The starting design was a 114-residue nanobody, modelled against an OmpA-like domain-containing protein from Gammaproteobacteria.

Target sequence: MNSFHGVLEEIRIEGHTSSIWVGASEEDAYFFNMKLSQDRTNAVLTYVHFTEDDSDMRKWIRKNVAAAGYSSSRLILTKDGLEDRERSRRVDFKVVTNAETQIRKILTE

Starting nanobody: QVQLVETGGGLVQPGGSLRLSCTASGFTISGKPMTWYRQAPGKQRELVAVILGYSGSPNYTDSVRGRFTISRDNTKNMVYLQMNSLKPEDTAVYYCNVYDSDSWGQGTQVTVSS

The predicted pose of the binder on its target:
Amino acid sequence: MNSFHGVLEEIRIEGHTSSIWVGASEEDAYFFNMKLSQDRTNAVLTYVHFTEDDSDMRKWIRKNVAAAGYSSSRLILTKDGLEDRERSRRVDFKVVTNAETQIRKILTE
Amino acid sequence: QVQLVETGGGLVQPGGSLRLSCTASGFTISGKPMTWYRQAPGKQRELVAVILGYSGSPNYTDSVRGRFTISRDNTKNMVYLQMNSLKPEDTAVYYCNVYDSDSWGQGTQVTVSS
Repeated sequence: MNSFHGVLEEIRIEGHTSSIWVGASEEDAYFFNMKLSQDRTNAVLTYVHFTEDDSDMRKWIRKNVAAAGYSSSRLILTKDGLEDRERSRRVDFKVVTNAETQIRKILTE
Repeated sequence: QVQLVETGGGLVQPGGSLRLSCTASGFTISGKPMTWYRQAPGKQRELVAVILGYSGSPNYTDSVRGRFTISRDNTKNMVYLQMNSLKPEDTAVYYCNVYDSDSWGQGTQVTVSS
């Protein structure tokens, strides 16, 4: 089996927030929420790393796992198109691959 | 049951200093972003400072940056605001809160007057 390591670009821990911060302008809320989203994903990555006892797995985590803050740029909406603040406040794990790009290179030039 | 009690306000001269304290009860502040707000007479409540829950990294609005310092003591369940180089424009009732909470304490009055 060709290992997933050859296709995997990263596992991304994504931090997301609602659009508001009480008492702040829209612009200030975005940047305060950016810092908040980054703080959460860094805490998650730190926890995942130090919970693992195996040094080779720790090296793998440092190479392949990324933490990113998105602030309020990826809101979850209700069916009516309004912001769902509770669902927007979340931490997601995403597997990012380059499989499509590698397949395209093989099929074309 | 969530309660936030602000203390340490008072009357000071311009250029003076005050240290505000916030005691939280009914929840632990550990891991939660904590904030200071202020409300001057006739104005809406405005954000002053934030301290992040995990890193403890602070952030400030431009009007107080370099003069105010937010800090936390998770073991005492307390948040602080050290206010230096106070100006009359800092006169307000100061409130602490946990991020994204609708519950407010009574606040503590800060008055900067010569």

Numbering runs sequentially along each chain, without an antibody scheme. All structures and binding outcomes here were computed from modelled interfaces, and none was measured.

The binder sat across a target helix, spanning F32 to A43, and the nearby loop carrying W21. Its CDR2 followed the helix, with Y54 and S55 hydrogen-bonded to target D39. Binder T35, L47, V50 and Y99 gathered around target W21, framework Y37 held V22, and D100 in CDR3 formed a salt bridge with target R89. This design was the first reference.

## Design 1: Y99F/D100G

With Y99F/D100G, the binder was predicted to bind far less avidly than the reference. In CDR3, Y99 had packed against target W21 and L36 and hydrogen-bonded to N33, while D100 paired with R89. The edits removed both hydroxyl and charge, and no reliable pose emerged to separate their effects.

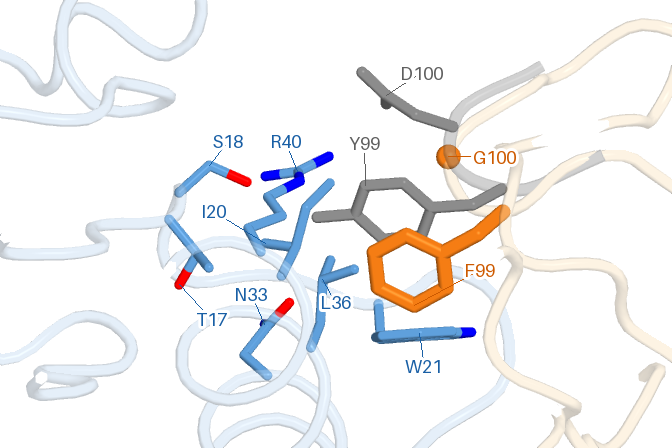
Y99F/D100G laid onto the reference pose near target W21, N33 and L36, with old side chains gray, new ones orange and target residues blue. Throughout, dashed lines are the polar contacts of just the one model drawn; the text counts only contacts that most of the models share.

## Design 2: Y54W

With Y54W, the binder likely ranked alongside the reference, which stayed in place. Tryptophan lay against target D39, R40 and A43 as tyrosine had, keeping the backbone hydrogen bond to D39. The larger CDR2 ring found nothing new.

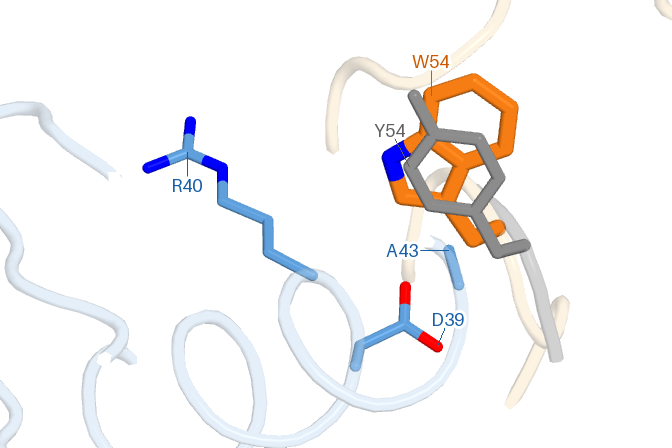
Y54W beside target D39, R40 and A43.

## Design 3: L52Y

Following L52Y, the complex was predicted to be more stable, and this became the reference. The CDR2 leucine had rested on target K35, L36 and D39. Tyrosine kept those contacts, reached W21 and hydrogen-bonded to the backbone of F32. Bridging helix and loop apparently outweighed the loss of binder Y99's bond to N33.

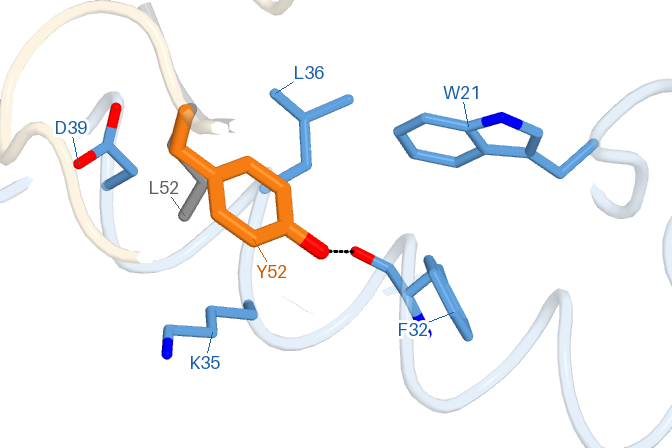
L52Y among target W21, F32, K35, L36 and D39.

## Design 4: S57P/P58E

The predicted outcome for S57P/P58E was a large loss against the reference. Both CDR2 positions had only grazed target K35; P57 still did, and E58 found no lasting partner. Although binder D100 picked up I20, Y54 lost its backbone bond to D39 and its packing on R40 and A43. Shifting the proline may have reshaped CDR2.

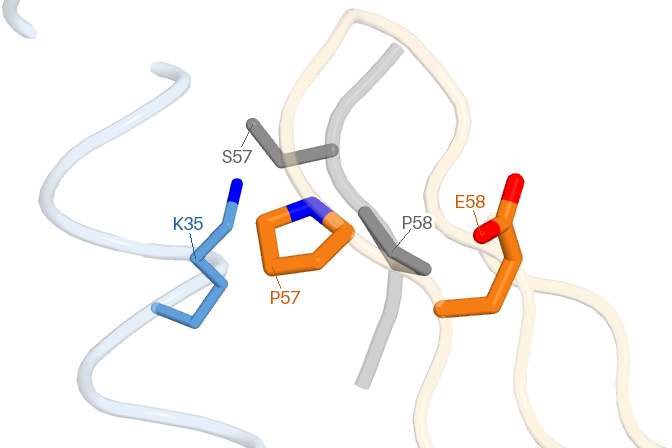
S57P/P58E near target K35.

## Design 5: V50Y/S57W

With V50Y/S57W, the modelled binder held the target more firmly, and both edits were carried into a new reference. In CDR2, Y50 offered a larger, aromatic surface to target W21 and F32, which valine had also touched, while binder L47 lost contact with F32. W57 packed against K35, which serine had scarcely reached. This design alone could not apportion the gain.

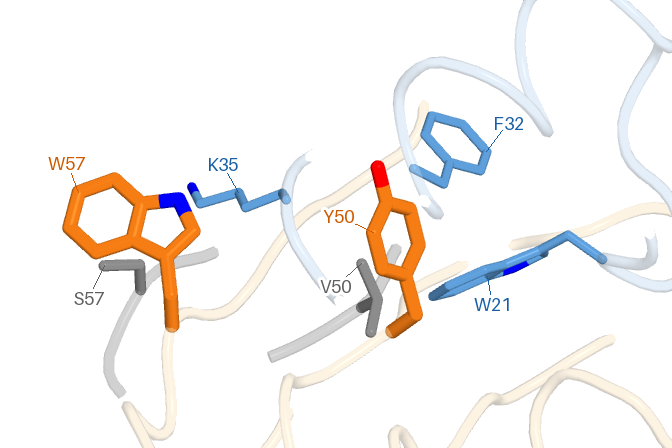
V50Y/S57W with target W21, F32 and K35.

## Design 6: Y54H

With Y54H, the binder was expected to bind about as before, leaving the reference unchanged. Histidine preserved the backbone bond to target D39 and the packing on D39, R40 and A43. Ring size seemed to matter little here.

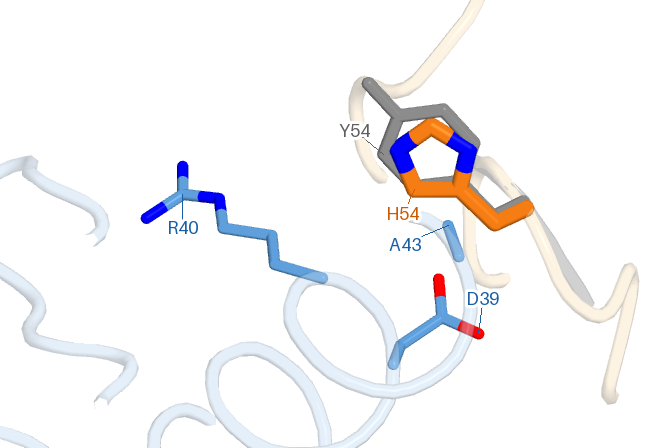
Y54H beside target D39, R40 and A43.

## Design 7: S55T/Y99W

With S55T/Y99W, the binder likely ranked below the reference. T55 kept serine's hydrogen bonds to target D39 and added packing there. W99 retained the contacts with W21 and L36, and the backbone bond to V22 that Y99 now made, while also reaching R89. The contacts did not explain the loss.

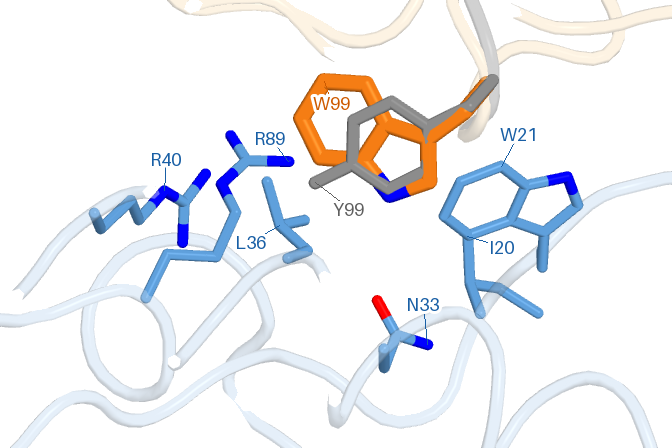
Y99W among target W21, L36 and R89.

## Design 8: W57Q

Following W57Q, the modelled complex was about equally stable, and the reference kept W57. Glutamine traded packing on target K35 for a hydrogen bond to it. Lysine, with its hydrocarbon stem and charged tip, can accommodate either. This hinted that Y50 mattered more in the earlier gain, though it was never tested alone.

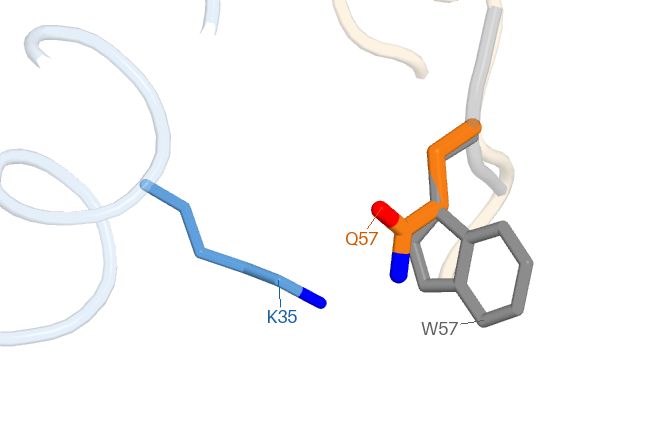
W57Q next to target K35.

## Design 9: G53R

For G53R, the prediction was a large loss relative to the reference. The CDR2 glycine had only brushed target D39, and despite arginine's complementary charge, no convincing pose formed. The loop may have needed glycine's small size or backbone freedom.

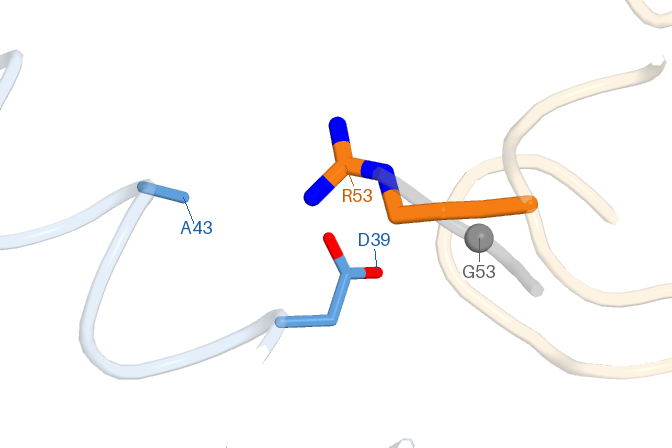
G53R near target D39 and A43.

## Design 10: Y99L/D100V

With Y99L/D100V, the binder was predicted to hold the target far less firmly than the reference. The edits removed the ring lying against target W21 and L36, along with the aspartate that touched I20 and paired with R89. No dependable pose remained, so aliphatic side chains seemed a poor substitute for this pair.

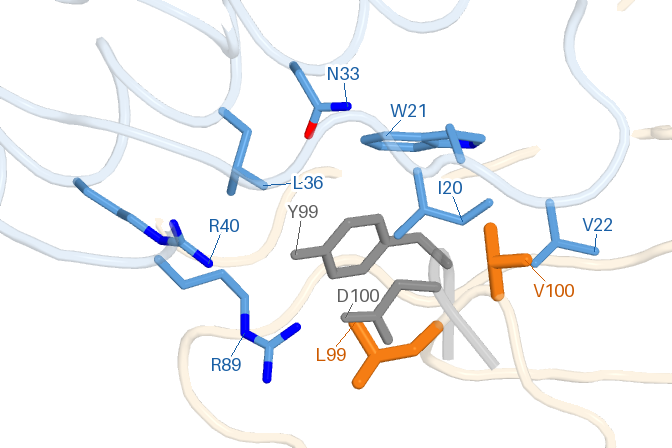
Y99L/D100V laid onto the reference pose near target I20, W21, L36 and R89.

## Design 11: T35F/G53Y

With T35F/G53Y, the binder was expected to bind much less avidly than the reference. T35 in CDR1 had packed on target W21, and G53 lay at the edge of D39. The variant could not be placed with confidence. Either new ring might have crowded the interface.

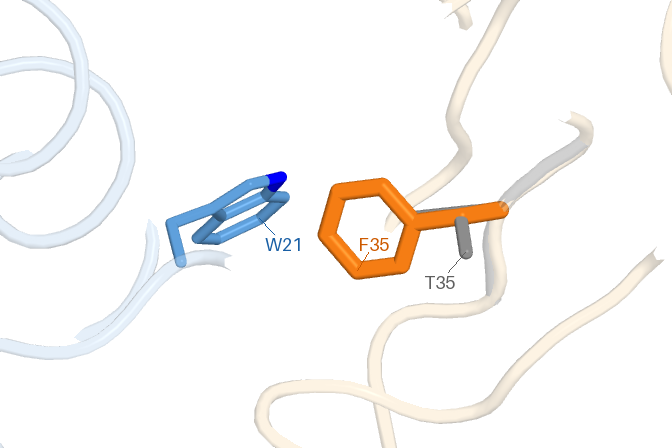
T35F laid onto the reference pose beside target W21.

## Design 12: Y99Q

With Y99Q, the binder likely ranked below the reference. Glutamine kept target W21 and the backbone bond to V22 and gained a hydrogen bond to N33, but lost L36. Elsewhere, binder W57 left K35, D100 bonded to target S18 and R85, and D102 formed a salt bridge with R85. These polar gains apparently could not replace the lost packing.

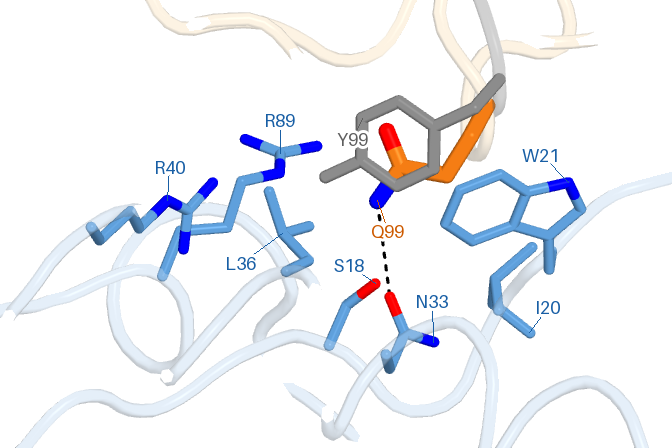
Y99Q among target S18, W21, N33 and L36.

## Design 13: S55N/Y99F

Following S55N/Y99F, the complex was computed to be far less stable than the reference. N55 still hydrogen-bonded to target D39 but lost serine's backbone bond to it. F99 preserved tyrosine's contacts with W21, L36 and V22. Either the disturbed D39 anchor or the missing tyrosine hydroxyl could have contributed.

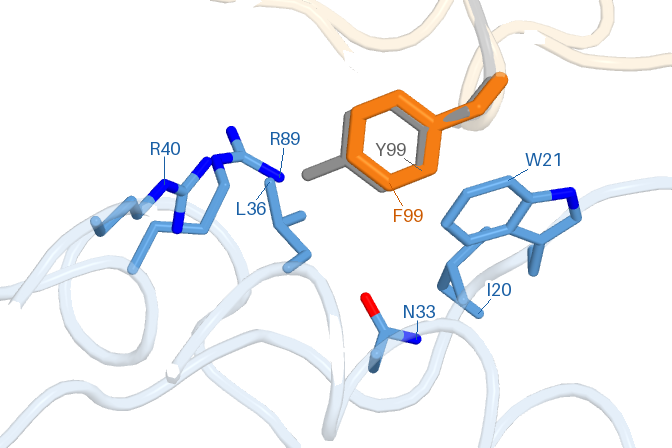
Y99F among target W21, N33 and L36.

## Design 14: P33I/Y50G

The computed outcome for P33I/Y50G was a loss against the reference. P33 in CDR1 had packed on target W21 and L36, and Y50 on W21 and F32; I33 merely skimmed L36, and G50 F32. Binder Y37 and L47 made new contacts with the W21 loop, but Y54 slipped from its packing on D39 and R40, and Y99 lost its V22 bond. Uncovering W21 probably let the binder shift.

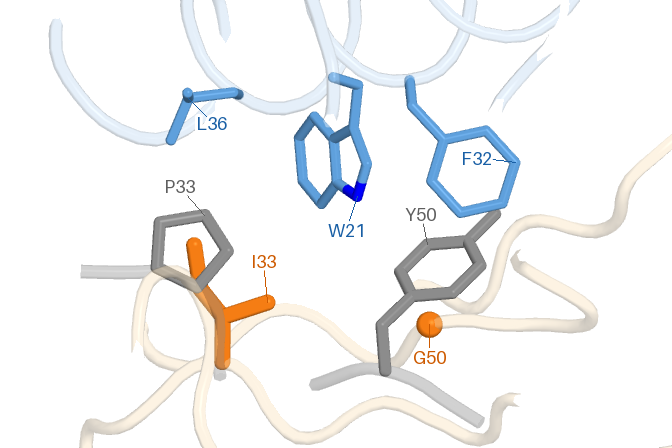
P33I/Y50G with target W21, F32 and L36.

## Design 15: Y99D/S101A

With Y99D/S101A, the modelled binder held the target much less firmly than the reference. No credible pose was found. S101 had hardly touched target V22, so the likelier cause was a charged aspartate replacing the ring against nonpolar W21 and L36, although the edits were not separated.

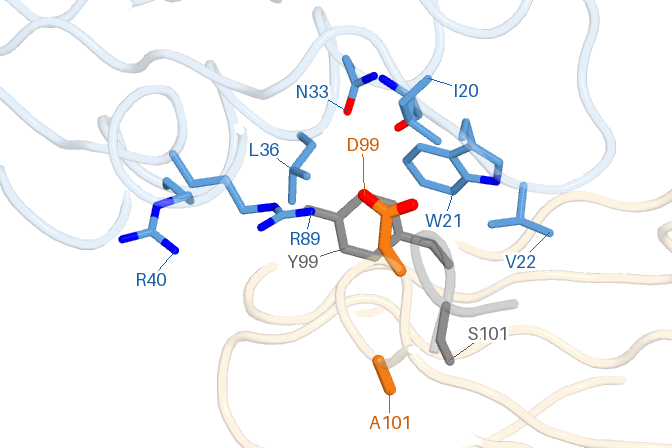
Y99D/S101A laid onto the reference pose near target W21, V22 and L36.

## Design 16: Y52H

With Y52H, the binder was predicted to bind far less avidly than the reference. Histidine kept target K35 and L36 but lost W21 and the hydrogen bond to the F32 backbone, and binder W57 came off K35. The shorter ring seemed unable to bridge helix and loop.

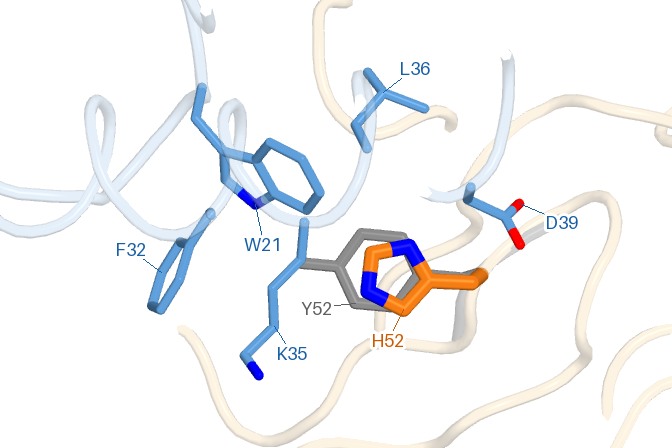
Y52H among target W21, F32, K35 and L36.

## Design 17: Y54Q/Y99W

With Y54Q/Y99W, the binder likely ranked below the reference. Q54 kept target D39 and A43 but gave up R40. W99 reproduced tyrosine's contacts, and binder L47 regained F32. Both designs carrying W99 had now lost ground, which cast suspicion on it without isolating it.

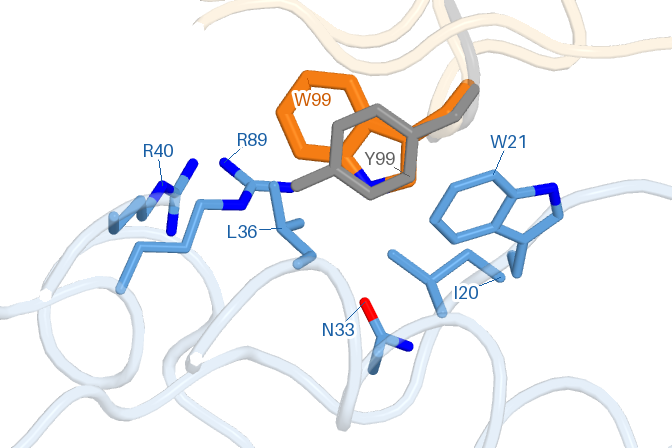
Y99W beside target W21 and L36.

## Design 18: D100M/S101M

Following D100M/S101M, the predicted complex was much less stable than the reference. M100 still packed on target I20 but could not form the R89 salt bridge, while M101 barely reached V22, much like serine. The missing charge was the most plausible cause.

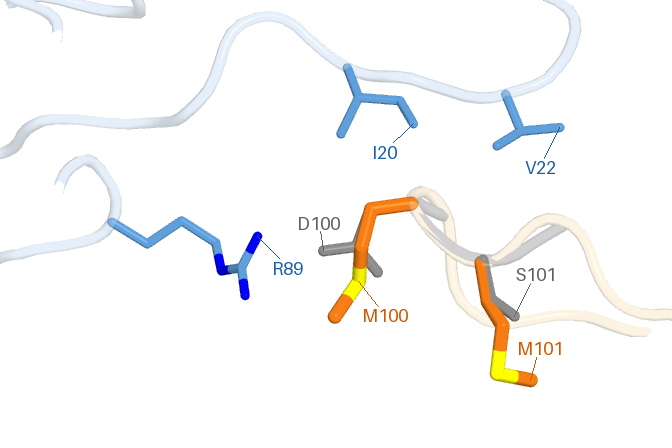
D100M/S101M near target I20, V22 and R89.

## Design 19: Y52R

Against the reference, the predicted outcome for Y52R was a large loss. Tyrosine had fitted among target W21, K35 and L36 and bonded to the F32 backbone; arginine gave no trustworthy pose. A flexible, positive side chain was probably ill suited to a largely nonpolar site beside K35.

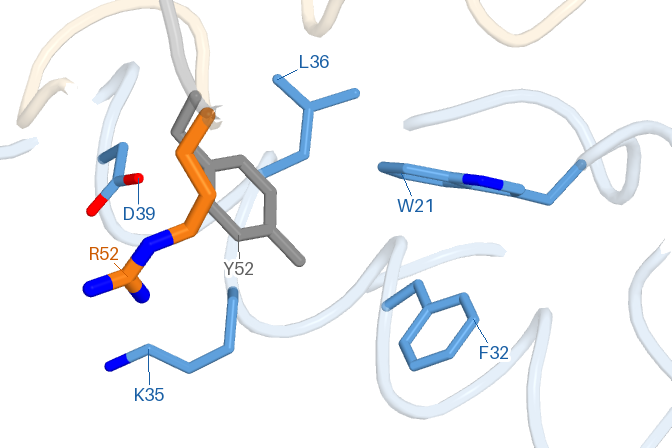
Y52R among target W21, F32, K35 and L36.

## What this target wants

The best design was design 5, carrying V50Y/L52Y/S57W. It was predicted to bind far better than the start, with moderate confidence in its interface.

Final nanobody: QVQLVETGGGLVQPGGSLRLSCTASGFTISGKPMTWYRQAPGKQRELVAYIYGYSGWPNYTDSVRGRFTISRDNTKNMVYLQMNSLKPEDTAVYYCNVYDSDSWGQGTQVTVSS

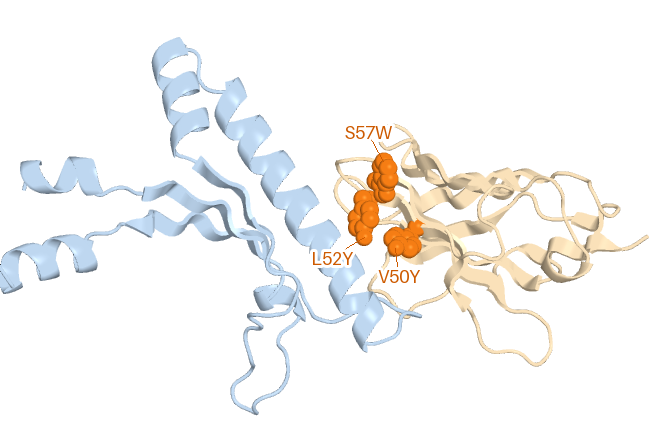
The final complex, with the target pale blue, the binder pale orange and the side chains changed from the start as orange spheres.

The predictions favored close packing around target W21, F32 and L36. Binder Y52 was the clearest case, with a ring long enough to reach W21 and a hydroxyl available for the F32 backbone. Y50, Y99, P33 and T35 completed the surroundings of W21, while framework Y37 and W104 held V22. No design that replaced Y99 matched its reference.

They also favored keeping the polar anchors: S55 and the backbone of position 54 on target D39, and an acidic residue at 100 facing R89, although S55 and D100 were only edited alongside other positions. There was latitude at 54, which took tyrosine, tryptophan or histidine, and at 57, where tryptophan or glutamine could engage K35.

The changes to avoid, by these predictions, were histidine or arginine at 52, bulk at G53, and loss of the ring at 99 or the charge at 100. Paired edits that moved the CDR2 proline or stripped the packing at 33 and 50 also fared poorly.